# Mutating a minibinder against a FeoA-like domain

The target is a ferrous iron transporter FeoA-like domain-containing protein from Myxococcia: MTSPQPASAPPSPPPMPQPETLDRIPRGGLVRVLDIEGSVGGDPIARRLGDLGIREGVAIEVIRRAPLGDPTVFELHGYQLCLRRSESARVRVAIDRAKPART

The starting binder has 84 residues: NNSNVNVEVKMEIEIKDPELRAMIKMPIGMFIERVKRKYGKARIRIRVRRIAKGIIRADIRVYLPGRKEPERHKIIFLDEKDNQ

This is the structural model for those sequences.
Amino acid sequence: MTSPQPASAPPSPPPMPQPETLDRIPRGGLVRVLDIEGSVGGDPIARRLGDLGIREGVAIEVIRRAPLGDPTVFELHGYQLCLRRSESARVRVAIDRAKPART
Amino acid sequence: NNSNVNVEVKMEIEIKDPELRAMIKMPIGMFIERVKRKYGKARIRIRVRRIAKGIIRADIRVYLPGRKEPERHKIIFLDEKDNQ
Repeated sequence: MTSPQPASAPPSPPPMPQPETLDRIPRGGLVRVLDIEGSVGGDPIARRLGDLGIREGVAIEVIRRAPLGDPTVFELHGYQLCLRRSESARVRVAIDRAKPART
Repeated sequence: NNSNVNVEVKMEIEIKDPELRAMIKMPIGMFIERVKRKYGKARIRIRVRRIAKGIIRADIRVYLPGRKEPERHKIIFLDEKDNQ
């Protein structure tokens, strides 16, 4: 993960940090949705996630992850949603630092 | 078990895909275990239904002694193979 910057290359302006995806958030993590990958391209899974109310600004909490790493249970306001990694990987998120990270 | 928790599950759909069946059974089982740890005595009634194309919902009601209204919970599952 951490690597030194090549010393001989002049740096370009640093890119914006890449947003994490929901599948990478550990149990107890609280995030908010940035967008859903594939929604523009007609991906049926991305469409269904949007139909369930996953859209920009929605808060999601990671409730628990199965021992083998799949599936994971998340909480949106009012219900829990069980997703496979291939599904949750479509959801780009930002860490919600305004709330406790886990309990 | 170590609690007086009675569970009834009504599957209103047939799920032939064993992977999907495991994806549904495991979170429900984990939910039941949390109820057992949290409450000493409870009745849990679960209905599992397809509510739209590709979307399955478990409606969970937890009846506790001395309480007139059950706790209500919902878990949503996606059926990727039901995309058409």

The site has two adjoining surfaces. On one, the binder's strand 4 pairs with the target's strand at Gln80 and Cys82, placing binder Ile76 and Leu78 against a nonpolar patch around target Leu49, Leu52, Leu81 and Leu83. On the other, the binder's helix 1 lies across target Ala66, Pro71, Val73 and Cys82. The target's Arg48, Arg64, Arg84 and Glu87 line the edges.

All structures and binding effects here are computed estimates that would need experimental confirmation. Each design adds mutations to the template, meaning the best binder so far, and is compared with it.

## Strand 4 and the neighboring loops

Our calculations indicate that Leu78→Phe with Asp79→Met disfavors complex formation. Binder Leu78 touches target Leu49, Leu83 and Glu87, and the larger ring also reaches Ile45, Arg48 and Leu52. In the following loop, however, the binder's Met79 lacks the backbone hydrogen bond that Asp79 makes to target Arg48. The loop change may outweigh the extra packing, though this pair cannot separate the two.

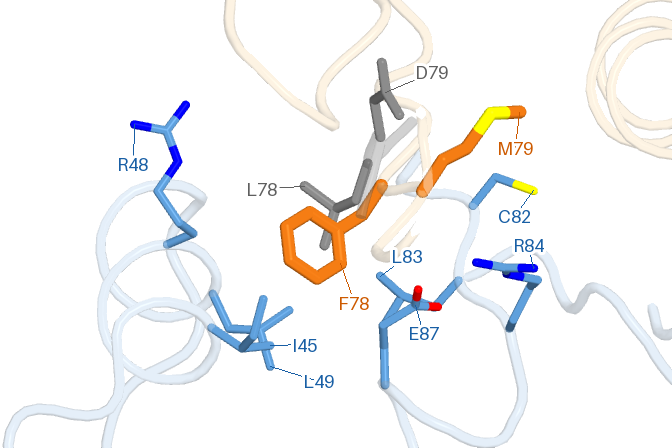
Leu78→Phe and Asp79→Met near target Arg48, Leu49, Leu83 and Glu87, with old side chains gray, new ones orange and target residues blue. The close-ups each come from a single predicted structure, whose polar contacts are dashed; the text follows the consensus of the predictions, so the two can differ.

Gly54→Ala with Phe77→Arg is worth a look, because it is predicted to impair binding severely. In the template, the backbone of binder Gly54 hydrogen-bonds to target Arg48, and binder Phe77 rests on target Cys82. The mutant has no reliable placement on the target, so any explanation is tentative: alanine may restrict the loop, or arginine may put a charge where a nonpolar ring fits.

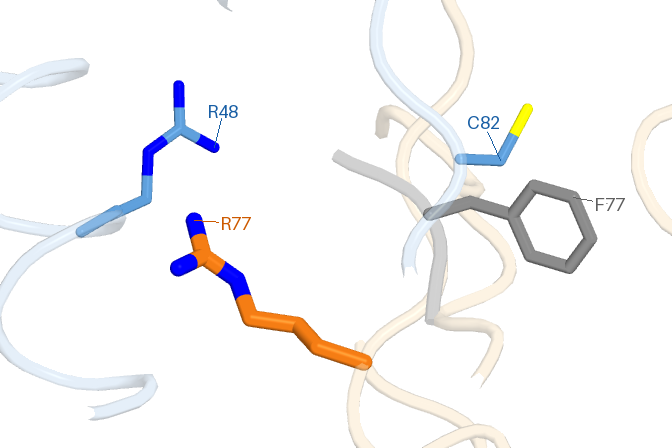
Phe77→Arg, laid onto the template's pose, with target Arg48 and Cys82.

Introducing Ile76→Met and Leu78→Phe is expected to lower binding sharply. The binder's Phe78 again spreads across the target's leucines. Met76 keeps the backbone bonds to target Gln80 and Cys82, but loses isoleucine's contact with target Leu52. Isoleucine is branched near the backbone and favors strands, so flexible methionine may fill this space less well.

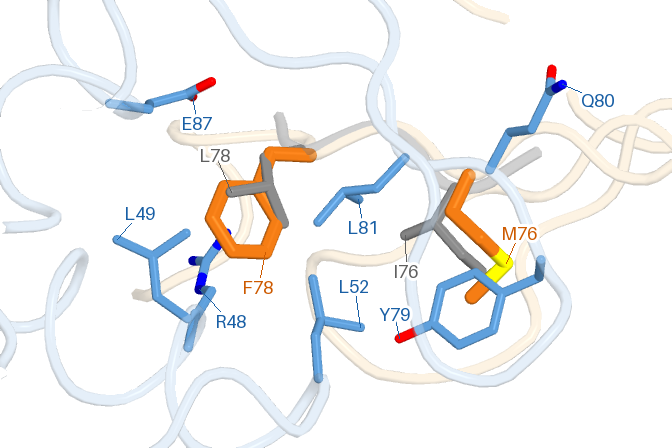
Ile76→Met and Leu78→Phe against target Leu49, Leu52, Tyr79 and Leu81.

The predicted outcome of Asp79→Tyr with Glu80→Gln is a large loss of binding. Binder Glu80 forms a salt bridge with target Arg84 and a hydrogen bond with Ser86, whereas neutral glutamine makes neither. The binder's new tyrosine only grazes target Arg48, without the earlier backbone bond. Removing both acids from a loop flanked by target arginines probably costs useful attraction.

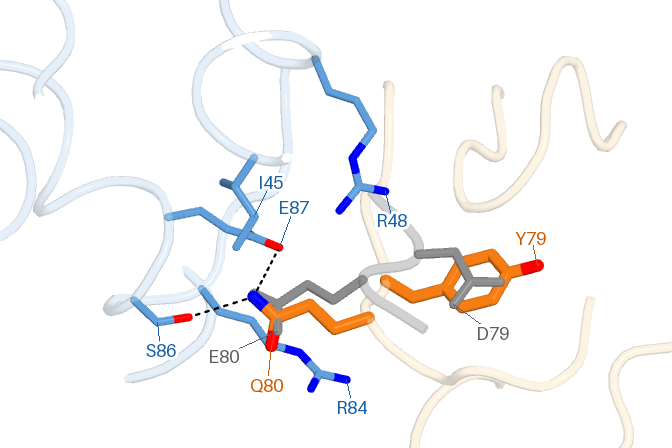
Asp79→Tyr and Glu80→Gln near target Arg48, Arg84, Ser86 and Glu87.

The binder with Ile76→Leu and Leu78→Tyr should, by prediction, bind far less avidly than the template. No dependable pose emerges. Both binder positions face the nonpolar patch, where leucine moves the branch point at 76 and tyrosine brings a hydroxyl to 78. Either could disturb the fit, and the starting binder remains the template.

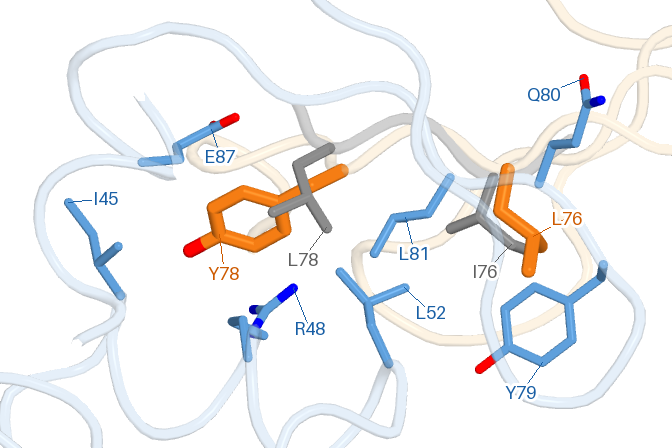
Ile76→Leu and Leu78→Tyr beside target Arg48, Leu52, Tyr79 and Leu81.

## Helix 1 and the strands

Our calculations indicate that Pro27→Ala with Leu78→Phe favors complex formation. Binder Ala27 keeps proline's contact with target Cys82 but not with Val73. Phe78 covers target Arg48, Leu49, Leu52, Leu81 and Leu83, while binder Ile55 eases away from Leu52. Alanine restores the backbone NH that proline lacks, which may steady helix 1, and the ring covers more nonpolar surface. Neither can take sole credit, but the earlier losses with Phe78 now look more attributable to its partners. This design becomes the template.

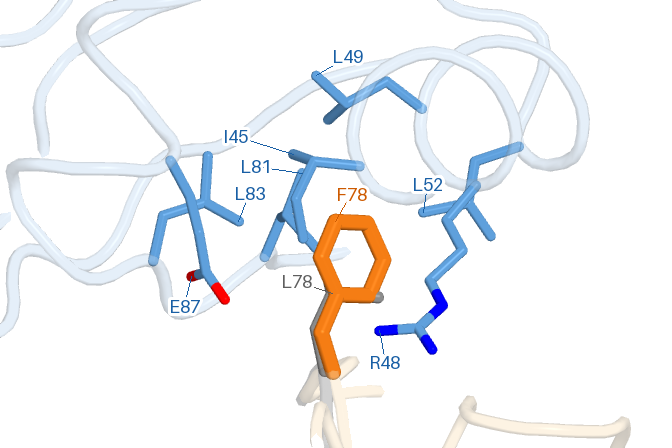
Leu78→Phe among target Arg48, Leu49, Leu52, Leu81 and Leu83.

Ile75→Glu with Ile76→Trp merits attention because it is modelled to impair binding greatly. Binder Ile75 lies against target Gln80, and Ile76 against Leu52, Tyr79 and Leu81. The mutant cannot be positioned with confidence. Tryptophan may be too bulky for this space, and both replacements are poorer strand formers than isoleucine.

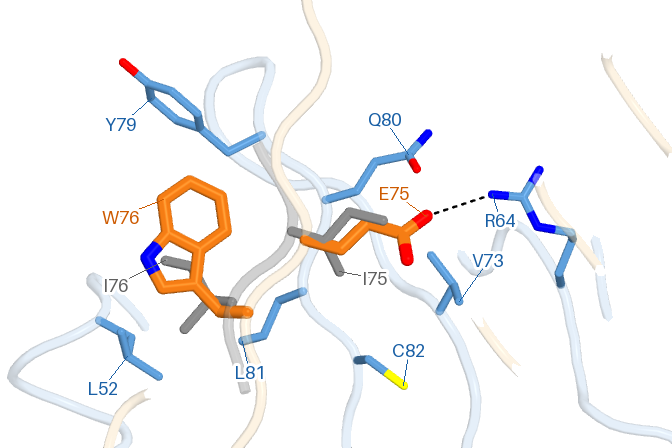
Ile75→Glu and Ile76→Trp near target Leu52, Tyr79, Gln80 and Leu81.

Introducing Arg34→Glu and Ile55→Thr is predicted to lower binding. Binder Arg34 sits near the like-charged target Arg64, so reversing its charge seems attractive, yet glutamate hardly touches that arginine. Binder Thr55, like isoleucine, only brushes target Leu52. The binder shifts, the backbone bond to target Gln80 passes from its residue 74 to 75, and its Ile76 leaves target Leu52 and Tyr79. That rearrangement may be the cost.

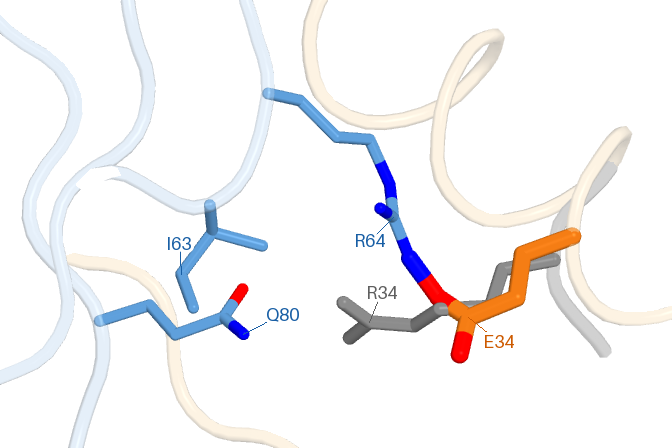
Arg34→Glu with target Ile63, Arg64 and Gln80.

The computed outcome of Arg34→Asn with Ile75→His is no real change in binding. Binder Asn34 hydrogen-bonds to target Arg64, and His75 trades side-chain packing for a backbone bond with target Gln80. The binder shifts here too, its Ala27 leaving target Cys82 and its Ile76 leaving Leu52. Gains and losses appear to cancel, and the template stays.

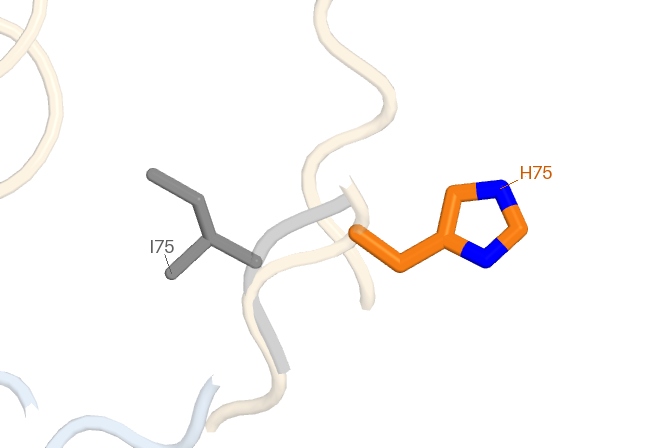
Ile75→His, with the old binder laid onto the new pose and no target residue close enough to draw.

## The loops around target Arg48

The binder with Lys53→Arg and Gly54→Asp is expected to bind less avidly than the template. Binder position 53 makes no lasting contact either way, while Asp54 forms a salt bridge with target Arg48. Elsewhere, binder Ala27 and Met30 lose target Cys82 and Ala66, and binder Glu19 approaches the like-charged target Asp70. An exposed salt bridge may not repay the loosened helix. Both designs that replace Gly54 lose ground, suggesting that this loop may need glycine's flexibility.

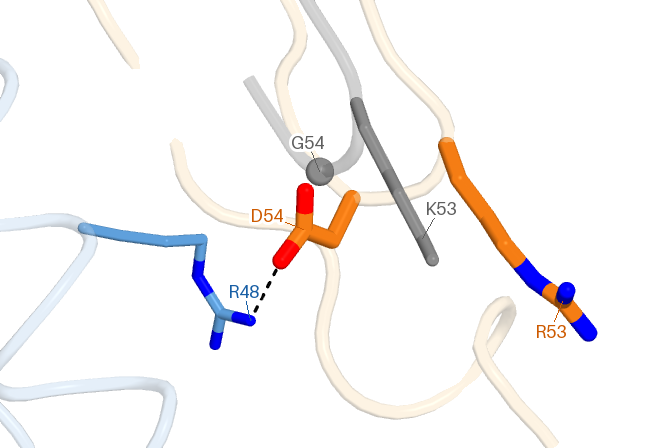
Lys53→Arg and Gly54→Asp beside target Arg48.

Our calculations indicate that Arg37→Tyr with Asp79→Asn is neutral toward complex formation. Binder position 37 has no steady contact before or after. Asp79 only skims target Arg48 in this template, and asparagine regains the backbone bond to it without evident benefit. The charge at binder position 79 therefore seems dispensable when size and polarity are preserved. Neither mutation is kept.

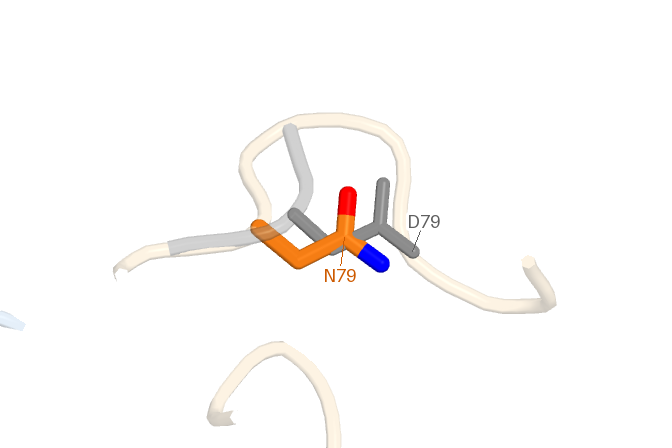
Asp79→Asn, with no target residue close enough to draw.

## The nonpolar patch and the strand pairing

Met23→Trp with Ile76→Asn is worth examining, because it is predicted to impair binding. Binder Trp23 retains methionine's contacts with target Pro71, Cys82 and Arg84, reaches Leu83 and hydrogen-bonds to Asp70. Binder Asn76 preserves the backbone pairing but gives up the packing against target Leu52, Tyr79 and Leu81. A polar side chain on this patch is the likelier culprit, and it may mask any benefit from tryptophan.

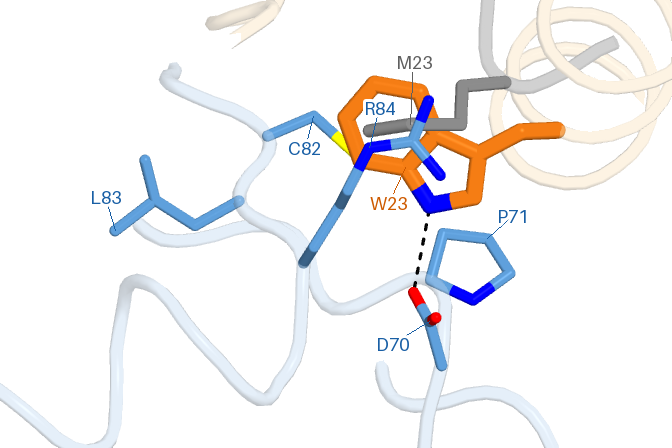
Met23→Trp among target Asp70, Pro71, Cys82, Leu83 and Arg84.

Introducing Phe77→Trp and Phe78→Tyr is expected to lower binding substantially. Binder Trp77 still rests on target Cys82. Tyr78, however, leaves the target's leucines and lies against Ile45, Arg48 and Glu87. A hydroxyl is costly to bury without a partner, which may draw the ring toward the polar rim.

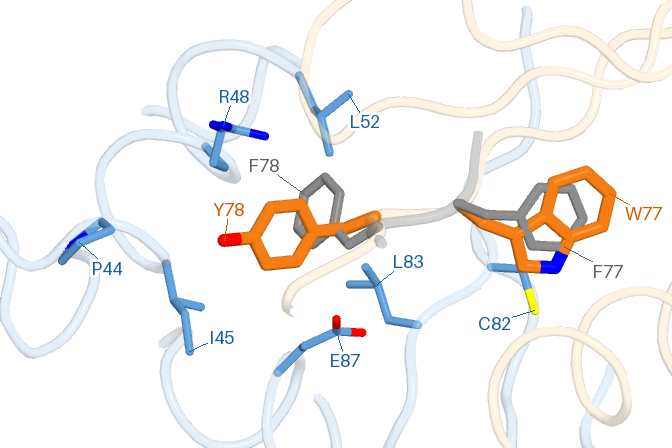
Phe77→Trp and Phe78→Tyr near target Ile45, Arg48, Cys82 and Glu87.

The modelled outcome of Lys74→Arg with Phe78→His is a large loss of binding. Binder Arg74 keeps the backbone bond to target Gln80. His78 gains a hydrogen bond to target Glu87 but loses Leu49, Leu81 and Leu83, and binder Ile76 loses target Leu52. As with tyrosine, a more polar ring seems a poor exchange for nonpolar packing.

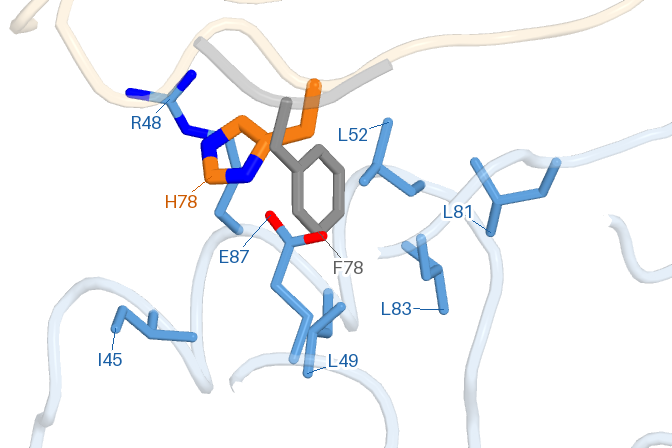
Phe78→His with target Arg48, Leu49, Leu52, Leu81, Leu83 and Glu87.

The binder with Leu20→Glu and Ile76→Gln is predicted to bind far less avidly than the template. No trustworthy pose remains to inspect. Binder Leu20 has only a glancing contact with target Arg84, so suspicion falls on the polar replacement at 76, although glutamate could also disturb the binder's own fold.

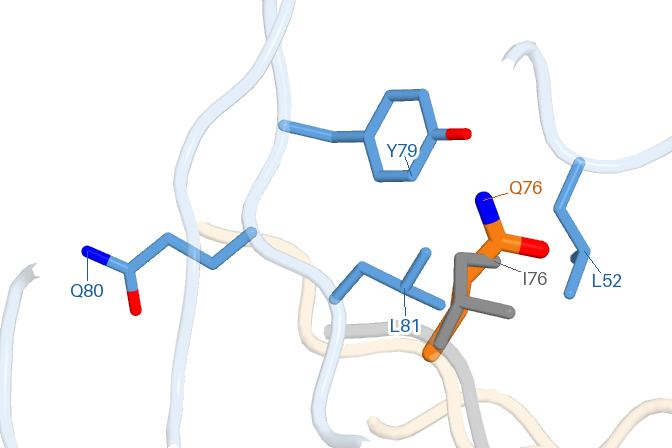
Ile76→Gln beside target Leu52, Tyr79, Gln80 and Leu81.

Our calculations indicate that Phe31→Ile with Lys74→Met strongly disfavors complex formation. Binder position 31 stays marginal to the interface, but Met74 loses the backbone bond to target Gln80. The binder shifts, its residue 75 bonds to Gln80 instead, and its Ile76 loses its own bond there along with target Leu52 and Tyr79. Either mutation might unsettle the strand pairing indirectly, and the contacts do not reveal which.

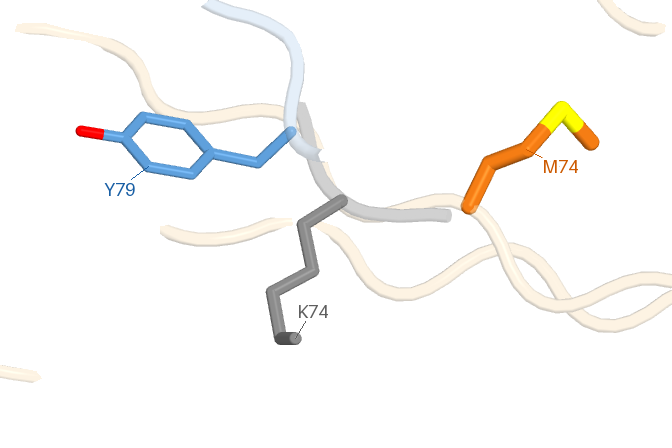
Lys74→Met near target Tyr79.

## Helix 1 and the loop after strand 4

Met26→Thr with Met30→Phe is worth a look, because it is predicted to improve binding. Both methionines in the binder's helix touch target Ala66, and Met30 also meets Arg64. Binder Thr26 now contacts target Pro71, while Phe30 spans target Arg64, Arg65, Ala66 and Val73. A flat ring suits small nonpolar residues and the hydrocarbon stems of arginines, and the shorter threonine may make room for it. The pair is carried into the template together.

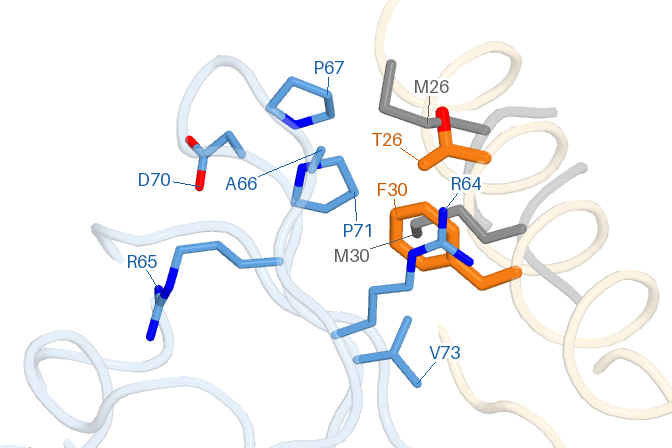
Met26→Thr and Met30→Phe against target Arg64, Arg65, Ala66, Pro71 and Val73.

Introducing Asp59→Asn and Asp79→Met is expected to lower binding sharply. Binder position 59, in strand 3, has no steady target contact, and position 79 merely swaps a faint contact with target Arg48 for one with Glu87. New backbone bonds appear, but binder Asp17 loses its salt bridge to target Arg84, and binder Met23 and Ala27 leave target Cys82. The local contacts do not explain so large a loss, though both designs containing Met79 fare poorly.

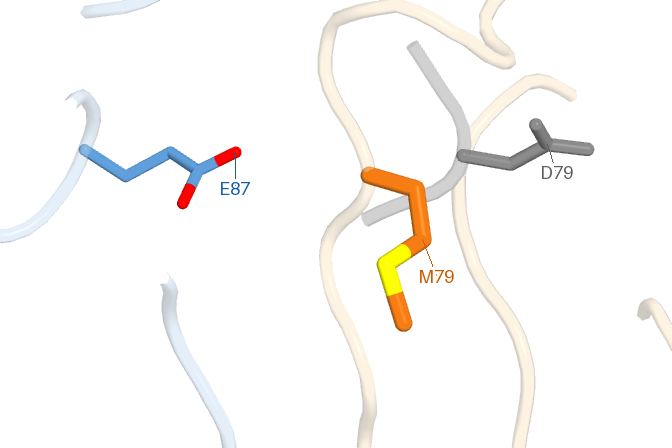
Asp79→Met near target Glu87.

## The interface as a whole

The best design carries Met26→Thr, Pro27→Ala, Met30→Phe and Leu78→Phe. It has a confidently modelled interface and is predicted to bind far better than the starting binder.

Its sequence is: NNSNVNVEVKMEIEIKDPELRAMIKTAIGFFIERVKRKYGKARIRIRVRRIAKGIIRADIRVYLPGRKEPERHKIIFFDEKDNQ

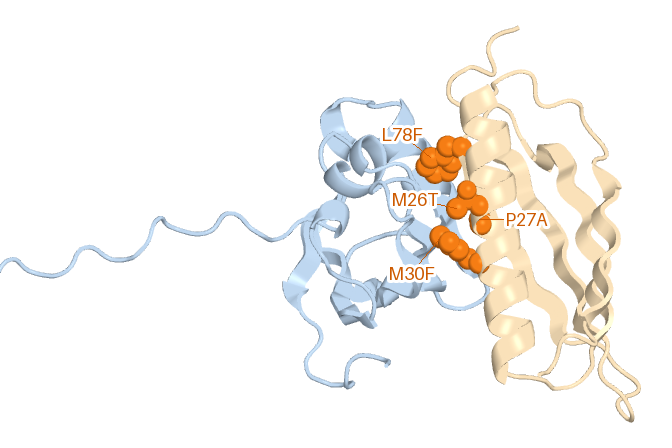
The whole complex, with the target pale blue, the binder pale orange and the side chains that differ from the start as orange spheres.

The predictions favor a binder that pairs its strand 4 with target Gln80 and Cys82, through the backbone of binder residues 74 and 76, and covers the adjacent leucines with nonpolar side chains. That means isoleucine at binder position 76, where every replacement accompanies a loss, phenylalanine at 78 on the leucines, and phenylalanine at 77 over target Cys82.

Along the binder's helix 1, they favor Met23 and Ala27 against target Cys82, with Thr26 on target Pro71 and Phe30 reaching from target Arg64 to Val73. At the rim of the best design, binder Asp17, Glu19 and Glu80 form salt bridges with target Arg84, and binder Arg34 forms one with target Glu75.

Since every mutation comes paired, individual preferences remain inferences. On that evidence, the predictions favor keeping the binder's Gly54 and a small polar residue at 79, and avoiding polar rings at 78, polar or reshaped side chains at 76, and new salt bridges or hydrogen bonds gained at the expense of nonpolar packing.